# Editing a minibinder against a Bradyrhizobium thioesterase

A phenylalanine on a helix, lying beside an exposed strand edge, marked the binding site on the target, 4-hydroxybenzoyl-CoA thioesterase from Bradyrhizobium.

Target sequence: MTAFSYSRRLNWSECDPGGIVFFPNYAKWAVDGLNEMLQAGGYTPNGKLPDGGTEGIPCVEFNMRFFDAPHLNAMVDHQIVVRRIGKSSFTLCHLFSGDGRSYAEVLDTRVWAVHGERGLRKSALPPEVLAILNTRKDPVSGE

Starting minibinder, 68 residues: MEEIIMEITIRNAGGGSVKYSIEKNGKKYRLILPRDVSDEELREKLKGKSPKLIEQFFALAREFAKNQ

The two are predicted to dock like this:
């Protein structure tokens, strides 16, 4: 099992007035984590392809489960494993924890898309992206 | 085993719409909004709800739209 991991401080601007995480920021953190994982694997998503196409990785579903809440200045550990890999889609599991607590779990389902004449259309995962996703796949899930 | 205190699902609902589902304290709330919902439309759909809930949905809708 090879989770992609890093940590962040919960900043004042990411809290509600009571000094507790403002939960919509988990959606921002999910996209940040996806980009960090891809970049660490050598792929920089940029919306433009060398062949003149435009790529996107739209989120088609978030499922967020909250167990506890970090407070202002808490260090939040962010772990990402790949739960499922399809032909044009994948699901990330983001685990947020700290101080011996589980904070949240986010299932983040993405589709690889290329811009066509009538909007984004799904497309097969590029081989280099598929390679990165496979290095992070939890062997227990997605049999 | 962690106890879930709140669960939120956001997903595409077809036709350019996004479905939101929030479950807390055994009660489930559902809302369907256009992906490009305006601030005015969102406030009208949430008319009568608490200011905190409105602000949370604002932030959530904007973050989901950014997750391309």
């Amino acid at each position: 099992m090879t989770a992609f991991s890093y940590s962040r401080r919960l900043n004042w601007s990411e809290c509600d007035p009571g000094g507790i995480v403002f939960f919509p920021n988990y959606a921002k953190w999910a996209v940040d984590g996806l980009n960090e994982m891809l970049q660490a694997g050598g792929y920089t998503p940029n919306g433009k392809l060398p062949d003149g196409g435009t790529e996107g990785i739209p989120c088609v579903e978030f499922n967020m489960r909250f167990f506890d809440a970090p407070h202002l200045n808490a260090m939040v550990d962010h772990q990402i494993v790949v739960r499922r890999i399809g032909k044009s889609s994948f699901t990330l599991c983001h685990l947020f924890s700290g101080d011996g607590r589980s904070y949240a779990e986010v299932l983040d389902t993405r589709v690889w898309a290329v811009h066509g004449e009538r909007g984004l259309r799904k497309s097969a995962l590029p081989p280099e992206v598929l390679a990165i996703l496979n290095t992070r796949k939890d062997p227990v899930s997605g049999e | 085993m962690e106890e879930i205190i709140m669960e939120i699902t956001i997903r595409n609902a077809g036709g350019g719409s996004v479905k939101y589902s929030i479950e807390k304290n055994g009660k489930k709330y559902r809302l369907i909004l256009p992906r490009d919902v305006s601030d005015e439309e969102l406030r009208e759909k949430l008319k009568g709800k608490s200011p905190k809930l409105i602000e949370q949905f604002f932030a959530l809708a904007r973050e989901f739209a950014k997750n391309q």

All structures and effects described here came from computation, and none was measured by experiment.

In the starting model, the binder's first strand paired with target residues V60 to F66 through backbone hydrogen bonds. Its second helix lay against the target's F22, P24, A27 and that phenylalanine, F23. Each round edited the best design so far, the incumbent, and edits were carried forward only when they improved on it.

## Round 1: E3R and I4M

In the binder's opening loop, E3 grazed target F66 and F67, while I4 rested against target R65 and F67. With E3R and I4M, predicted affinity remained about that of the incumbent. Both new side chains kept the old contacts, suggesting some tolerance in this loop. Neither edit was kept.

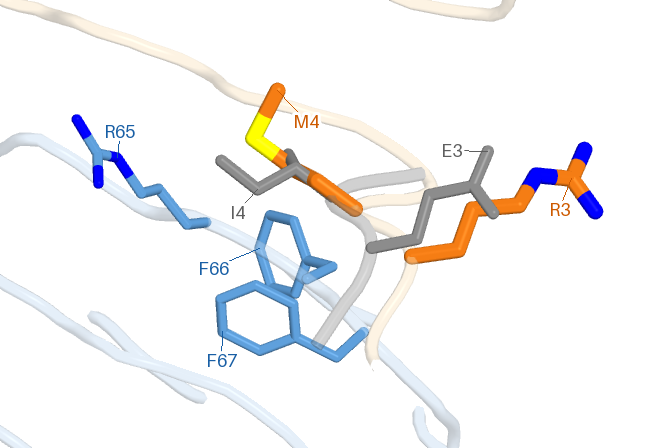
I4M and E3R, with old side chains in gray, new ones in orange, and target R65, F66 and F67 in blue. Each close-up shows one of several predicted models, with close polar atoms joined by dashes; the text follows the consensus of the predictions, so the two can differ.

## Round 2: A59F

The binder's helical A59 sat against target F22 and P24. The A59F mutant was classified as affinity-neutral in the prediction. The ring kept those neighbors and reached target N25, but the added contact apparently offered little net benefit, and the incumbent stood.

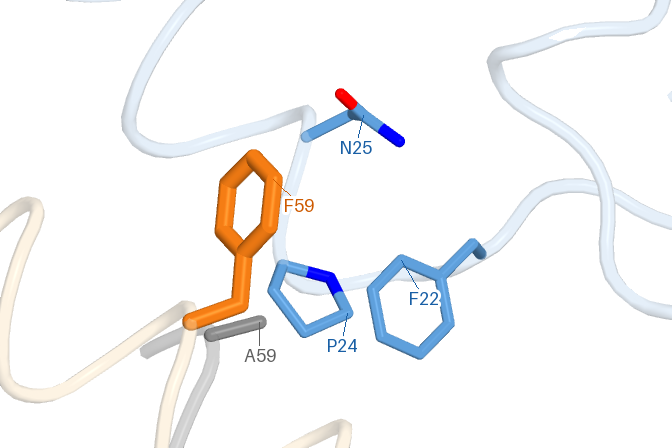
A59F beside target F22, P24 and N25.

## Round 3: I4L, E55K, F64D and Q68E

Binder I4 lay against target R65 and F67, and binder F64 against target C59 and F62. The binder's E55 only brushed target F22, as its Q68 did target P58 and C59. For this variant, predicted affinity fell relative to the incumbent.

L4 preserved its contacts, but K55, D64 and E68 made no lasting ones. Placing a carboxylate at a nonpolar patch was a plausible cause, although F64D was not tested alone.

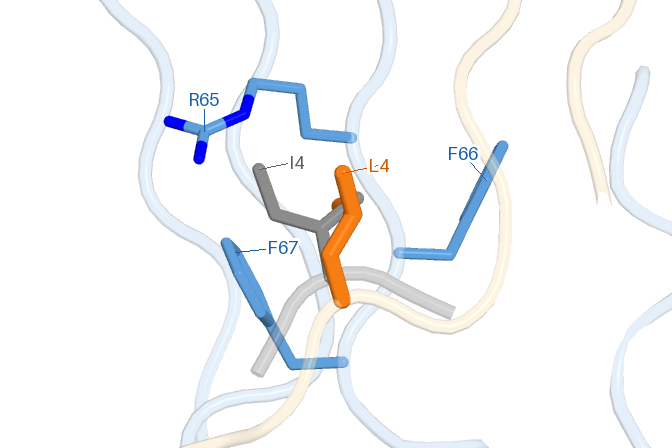
I4L beside target R65, F66 and F67.

## Round 4: E2R, N12Y, A59F and Q68M

Binder E2 touched target F67 and hydrogen-bonded to target S102, while N12 paired with the backbone of target V60. A59 met the target's F22 and P24, and Q68 skimmed its P58 and C59. When these edits were examined together, predicted binding was enhanced, and all four entered the incumbent.

R2 kept its packing without the hydrogen bond. Y12 added packing against target C59 and V60, M68 settled on target C59, and F59 had no stable contact. Better nonpolar coverage around C59 may have helped, but no single edit could be credited.

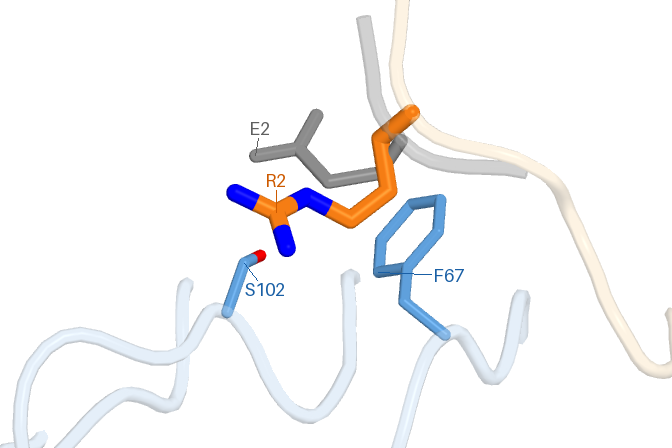
E2R beside target F67 and S102.

## Round 5: Y12L and E55A

Binder Y12 covered target C59 and V60, whereas E55 had no consistent partner on the target. For the modelled complex, Y12L with E55A was an affinity-enhancing change, and both were carried forward.

L12 kept the backbone bond and packing with target V60 but released C59, and A55 stayed off the interface. Binder F64 gained target F23, and M68 gained target E61. The smaller leucine may have let its neighbors settle, though E55A could also have contributed.

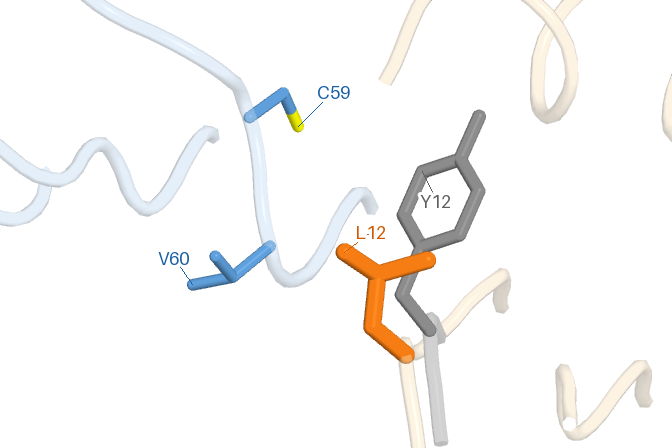
Y12L beside target C59 and V60.

## Round 6: R11Y and A61G

Binder R11 lay along target E61, and binder A61 lightly touched target F23. With R11Y and A61G, predicted affinity diminished versus the incumbent.

Y11 still met target E61, but G61 made no persistent contact. The binder shifted, and its F57 and F64 left target F23. Losing a positive charge beside a glutamate, or loosening the helix with glycine, could each have been responsible.

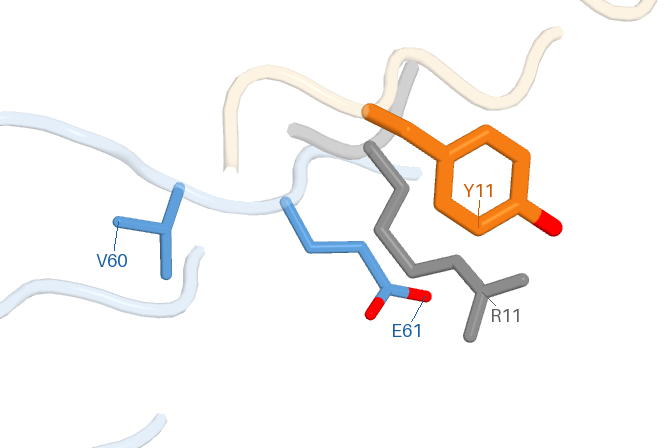
R11Y beside target V60 and E61.

## Round 7: E7Q and A61M

Binder E7 formed a hydrogen bond with target N63 and a salt bridge with target R65, while A61 grazed target F23. The double mutant was classified as affinity-neutral by computation and was not kept.

Q7 lay against N63 and R65 without either polar bond, and M61 did not engage the target. The salt bridge seemed dispensable here, perhaps offset by new packing from binder M6, I8 and I10.

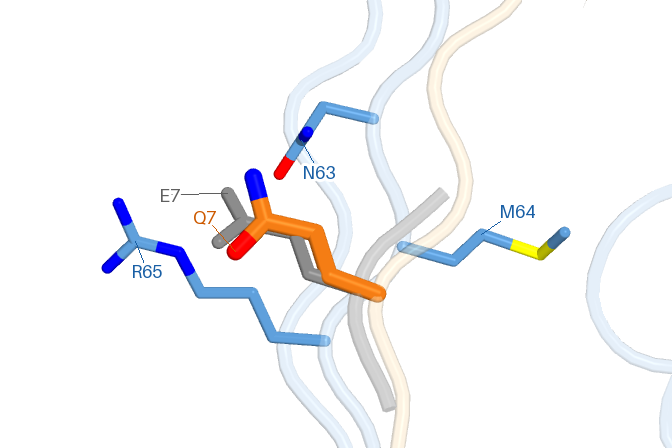
E7Q beside target N63, M64 and R65.

## Round 8: R2E and A61K

Binder R2 rested on target F67, and A61 lay at the fringe of target F23. For the R2E and A61K variant, expected affinity dropped below the incumbent's.

E2 kept F67 and recovered the hydrogen bond to target S102, while K61 found no steady partner. The binder moved, however, and its F57 and F64 lost target F23. That lost packing may have outweighed the polar gain, though the responsible edit remained unclear.

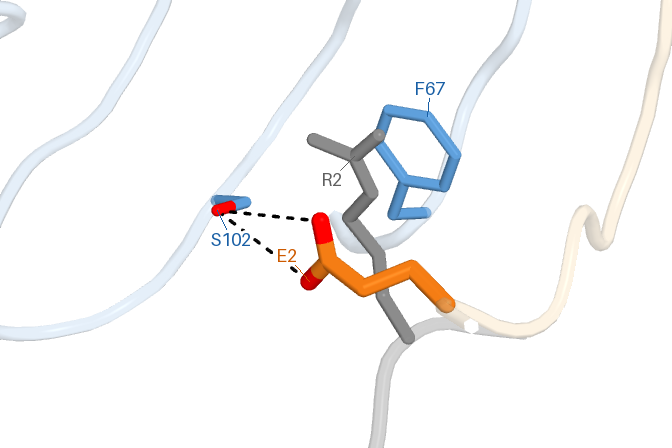
R2E beside target F67 and S102.

## Round 9: E3W and M6F

Binder E3 made only glancing contact with target F66 and F67, while M6 held F66 through both backbone and side chain. Here modelled binding was diminished by the pair of edits.

W3 remained peripheral. F6 kept target F66 and reached target F23, but the binder was repositioned and its F57 and F64 came away from F23. The rigid ring may have competed with the helix for that surface.

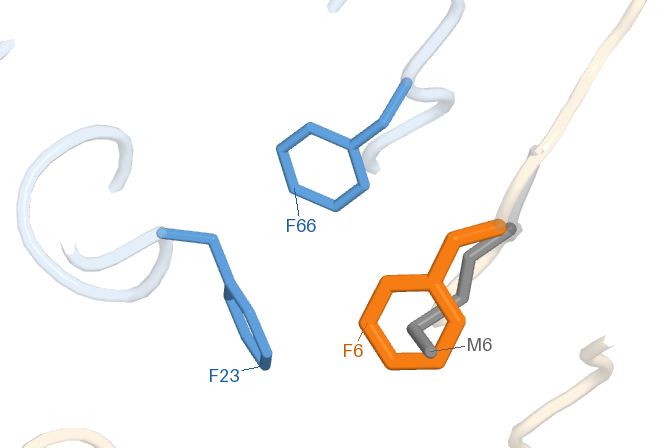
M6F beside target F23 and F66.

## Round 10: L60M

The binder's L60 spanned target F22, F23 and P24. In the computed complex, L60M was an affinity-neutral change. Methionine kept F23 and P24 but gave up F22, suggesting that a flexible nonpolar chain of similar size could do much the same job. Leucine stayed.

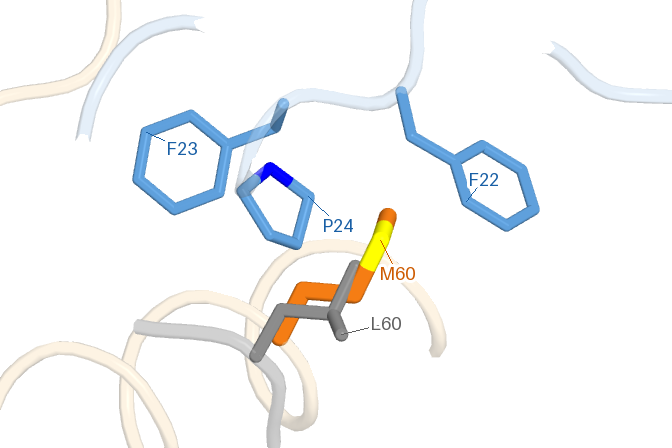
L60M beside target F22, F23 and P24.

## Round 11: I10V

Binder I10 touched target F23 and paired with the backbone of target F62. With I10V, the incumbent's predicted affinity was roughly retained. The shorter valine lost F23 but kept the backbone bond, which probably mattered more at this position. The edit was not adopted.

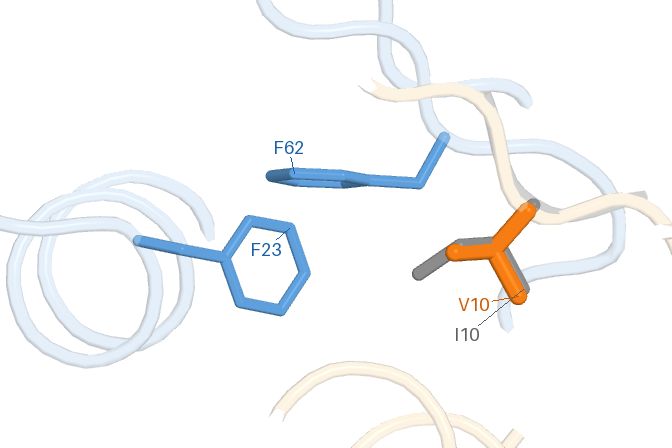
I10V beside target F23 and F62.

## Round 12: M6N

Binder M6 packed against target F66 and hydrogen-bonded to its backbone. The prediction classified the M6N mutant as affinity-reducing.

Asparagine kept only the backbone bond. The binder changed position, and its R2 and I4 lost their hold on target F67. A short polar side chain was probably a poor cover for the aromatic F66, with consequences for the adjoining loop.

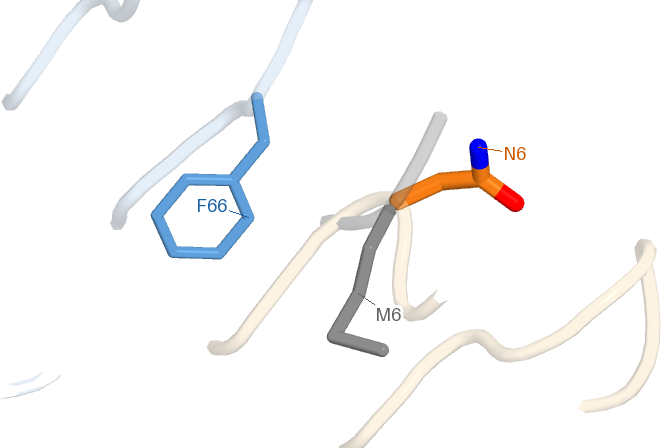
M6N beside target F66.

## Round 13: L12F

Binder L12 met target V60 through backbone and side chain. For the L12F variant, computed affinity fell relative to the incumbent.

The ring added target C59, but binder F64 lost target F23 and C59, and M68 lost target V60. As round 5 had suggested, an aromatic residue here seemed to crowd its neighbors more than leucine did.

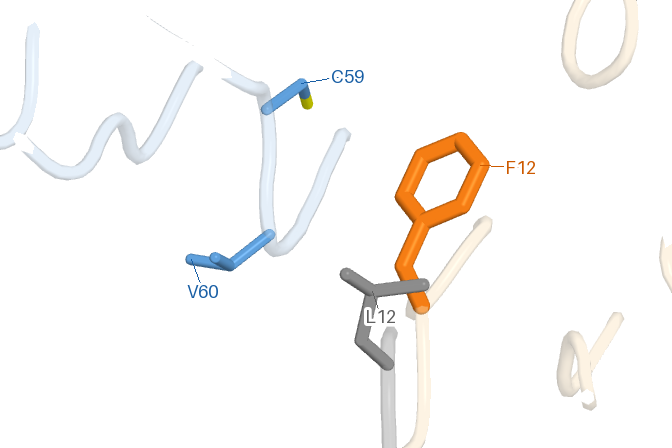
L12F beside target C59 and V60.

## Round 14: M6L, T9W, F57W and F64W

On the binder's strand, M6 contacted target F66 and T9 hydrogen-bonded to target N63. On its helix, F57 touched target F23, and F64 touched target F23, A27, C59 and F62. Examined together, the edits diminished predicted binding.

L6 and W57 kept their partners. W9 lay against target E61 and N63, moving its hydrogen bond to E61, and W64 retained only A27 and F62. Excess bulk at binder position 64 was one possible cause, but the edits could not be separated.

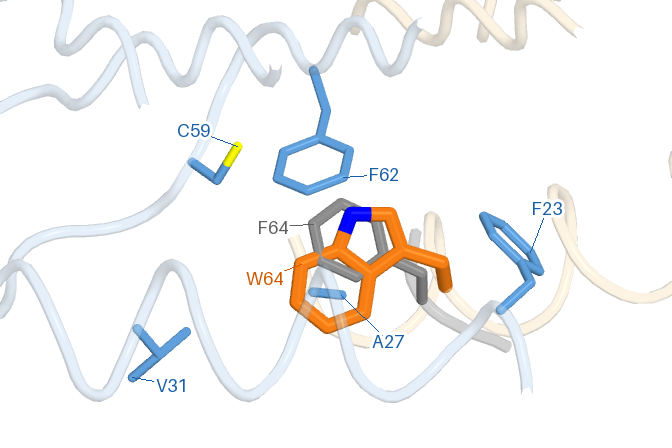
F64W among target F23, A27, V31, C59 and F62.

## Round 15: E7V and L60I

Binder E7 made polar bonds to target N63 and R65, and L60 covered target F22, F23 and P24. For the modelled complex, E7V with L60I was an affinity-reducing change.

V7 kept only packing against R65, while I60 held P24 but traded F22 and F23 for target M64. Since round 7 had tolerated losing the same polar bonds, a poor fit of β-branched isoleucine in the helix seemed the likelier explanation.

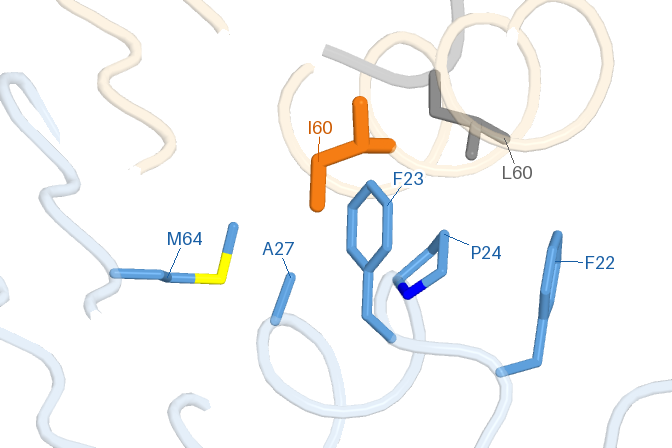
L60I among target F22, F23, P24, A27 and M64.

## Round 16: I4P and M68Q

Binder I4 leaned on target R65 and F67, and the terminal M68 stretched across target C59, V60 and E61. With I4P and M68Q, expected affinity declined versus the incumbent.

P4 kept its neighbors, but Q68 made only a hydrogen bond to the backbone of C59, and binder E7 lost its salt bridge. Either the lost methionine packing or proline's constraint on the backbone could have been the cause.

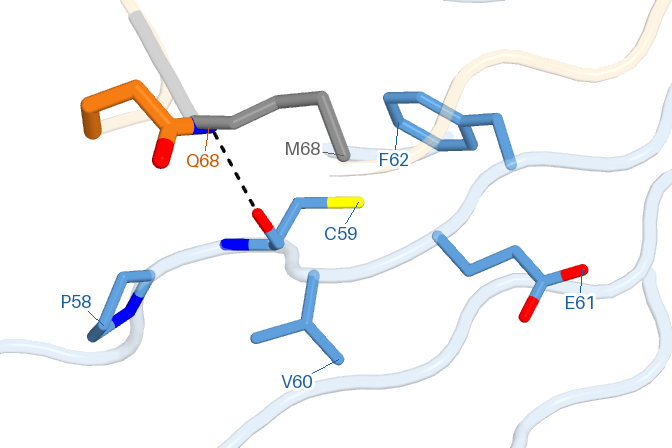
M68Q beside target P58, C59, V60, E61 and F62.

## Round 17: F64L

Binder F64 sat among target F23, A27, C59 and F62. The F64L mutant was classified as affinity-enhancing in the prediction and became the incumbent.

Leucine nestled against target P24 and A27. Elsewhere, binder R2, E7 and I8 gained packing with target S102, N63 and M64, respectively. A smaller side chain that remained nonpolar may have let the whole binder seat better, a reading consistent with the poorer variants that contained aspartate or tryptophan here.

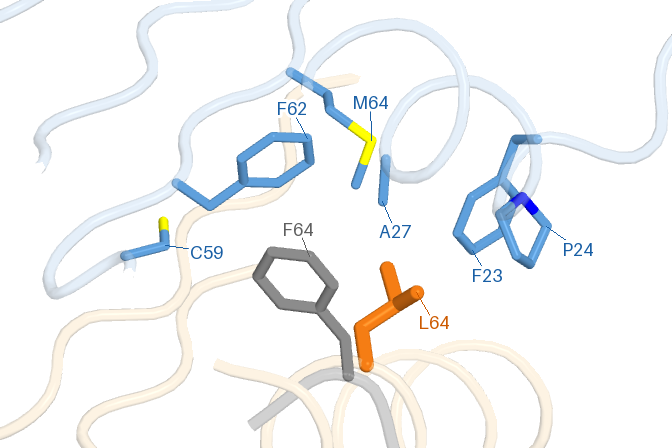
F64L among target F23, P24, A27, C59, F62 and M64.

## The final design and what the target wanted

The best design emerged from round 17 and carried E2R, N12L, E55A, A59F, F64L and Q68M relative to the start. Its predicted binding was far better than the starting design's, and its interface was modelled with confidence.

Final sequence: MREIIMEITIRLAGGGSVKYSIEKNGKKYRLILPRDVSDEELREKLKGKSPKLIAQFFFLARELAKNM

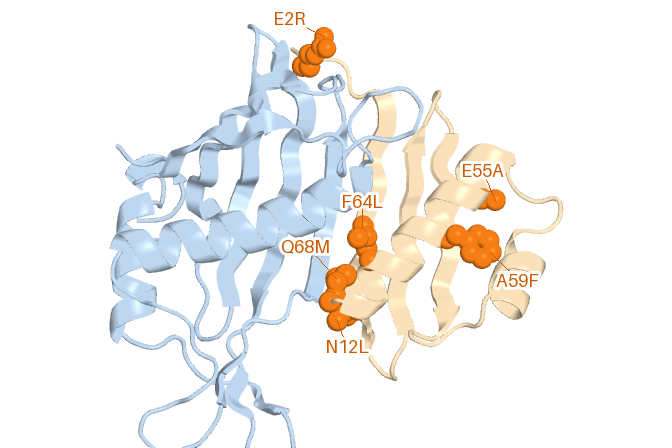
The final complex, with the target in pale blue, the binder in pale orange, and side chains that differ from the start as orange spheres.

The predictions favored a binder strand paired with the target's strand edge, with binder positions 5, 6, 8, 10 and 12 bonding to the backbones of target F66, M64, F62 and V60. Nonpolar side chains supported this pairing: methionine at 6 on target F66, isoleucine at 8 among target F23, M64 and F66, and leucine at 12 on target V60. The intervening binder residues E7, T9 and R11 met the target's polar R65, N63 and E61, while R2 and I4 covered target F67.

On the binder's helix, the predictions favored phenylalanine at 57 and leucines at 60 and 64 over the target's F22, F23, P24 and A27, with methionine tolerated at 60. A terminal methionine covered target C59 to F62, although its contribution was never isolated.

The clearest things to avoid, according to single-edit predictions, were asparagine at binder position 6 and phenylalanine in place of leucine at 12. Combined edits also cast doubt on aspartate or tryptophan at 64, isoleucine at 60, and glycine or lysine at 61. Overall, the models favored medium-sized nonpolar side chains that let the binder's strand and helix share the surface around target F23.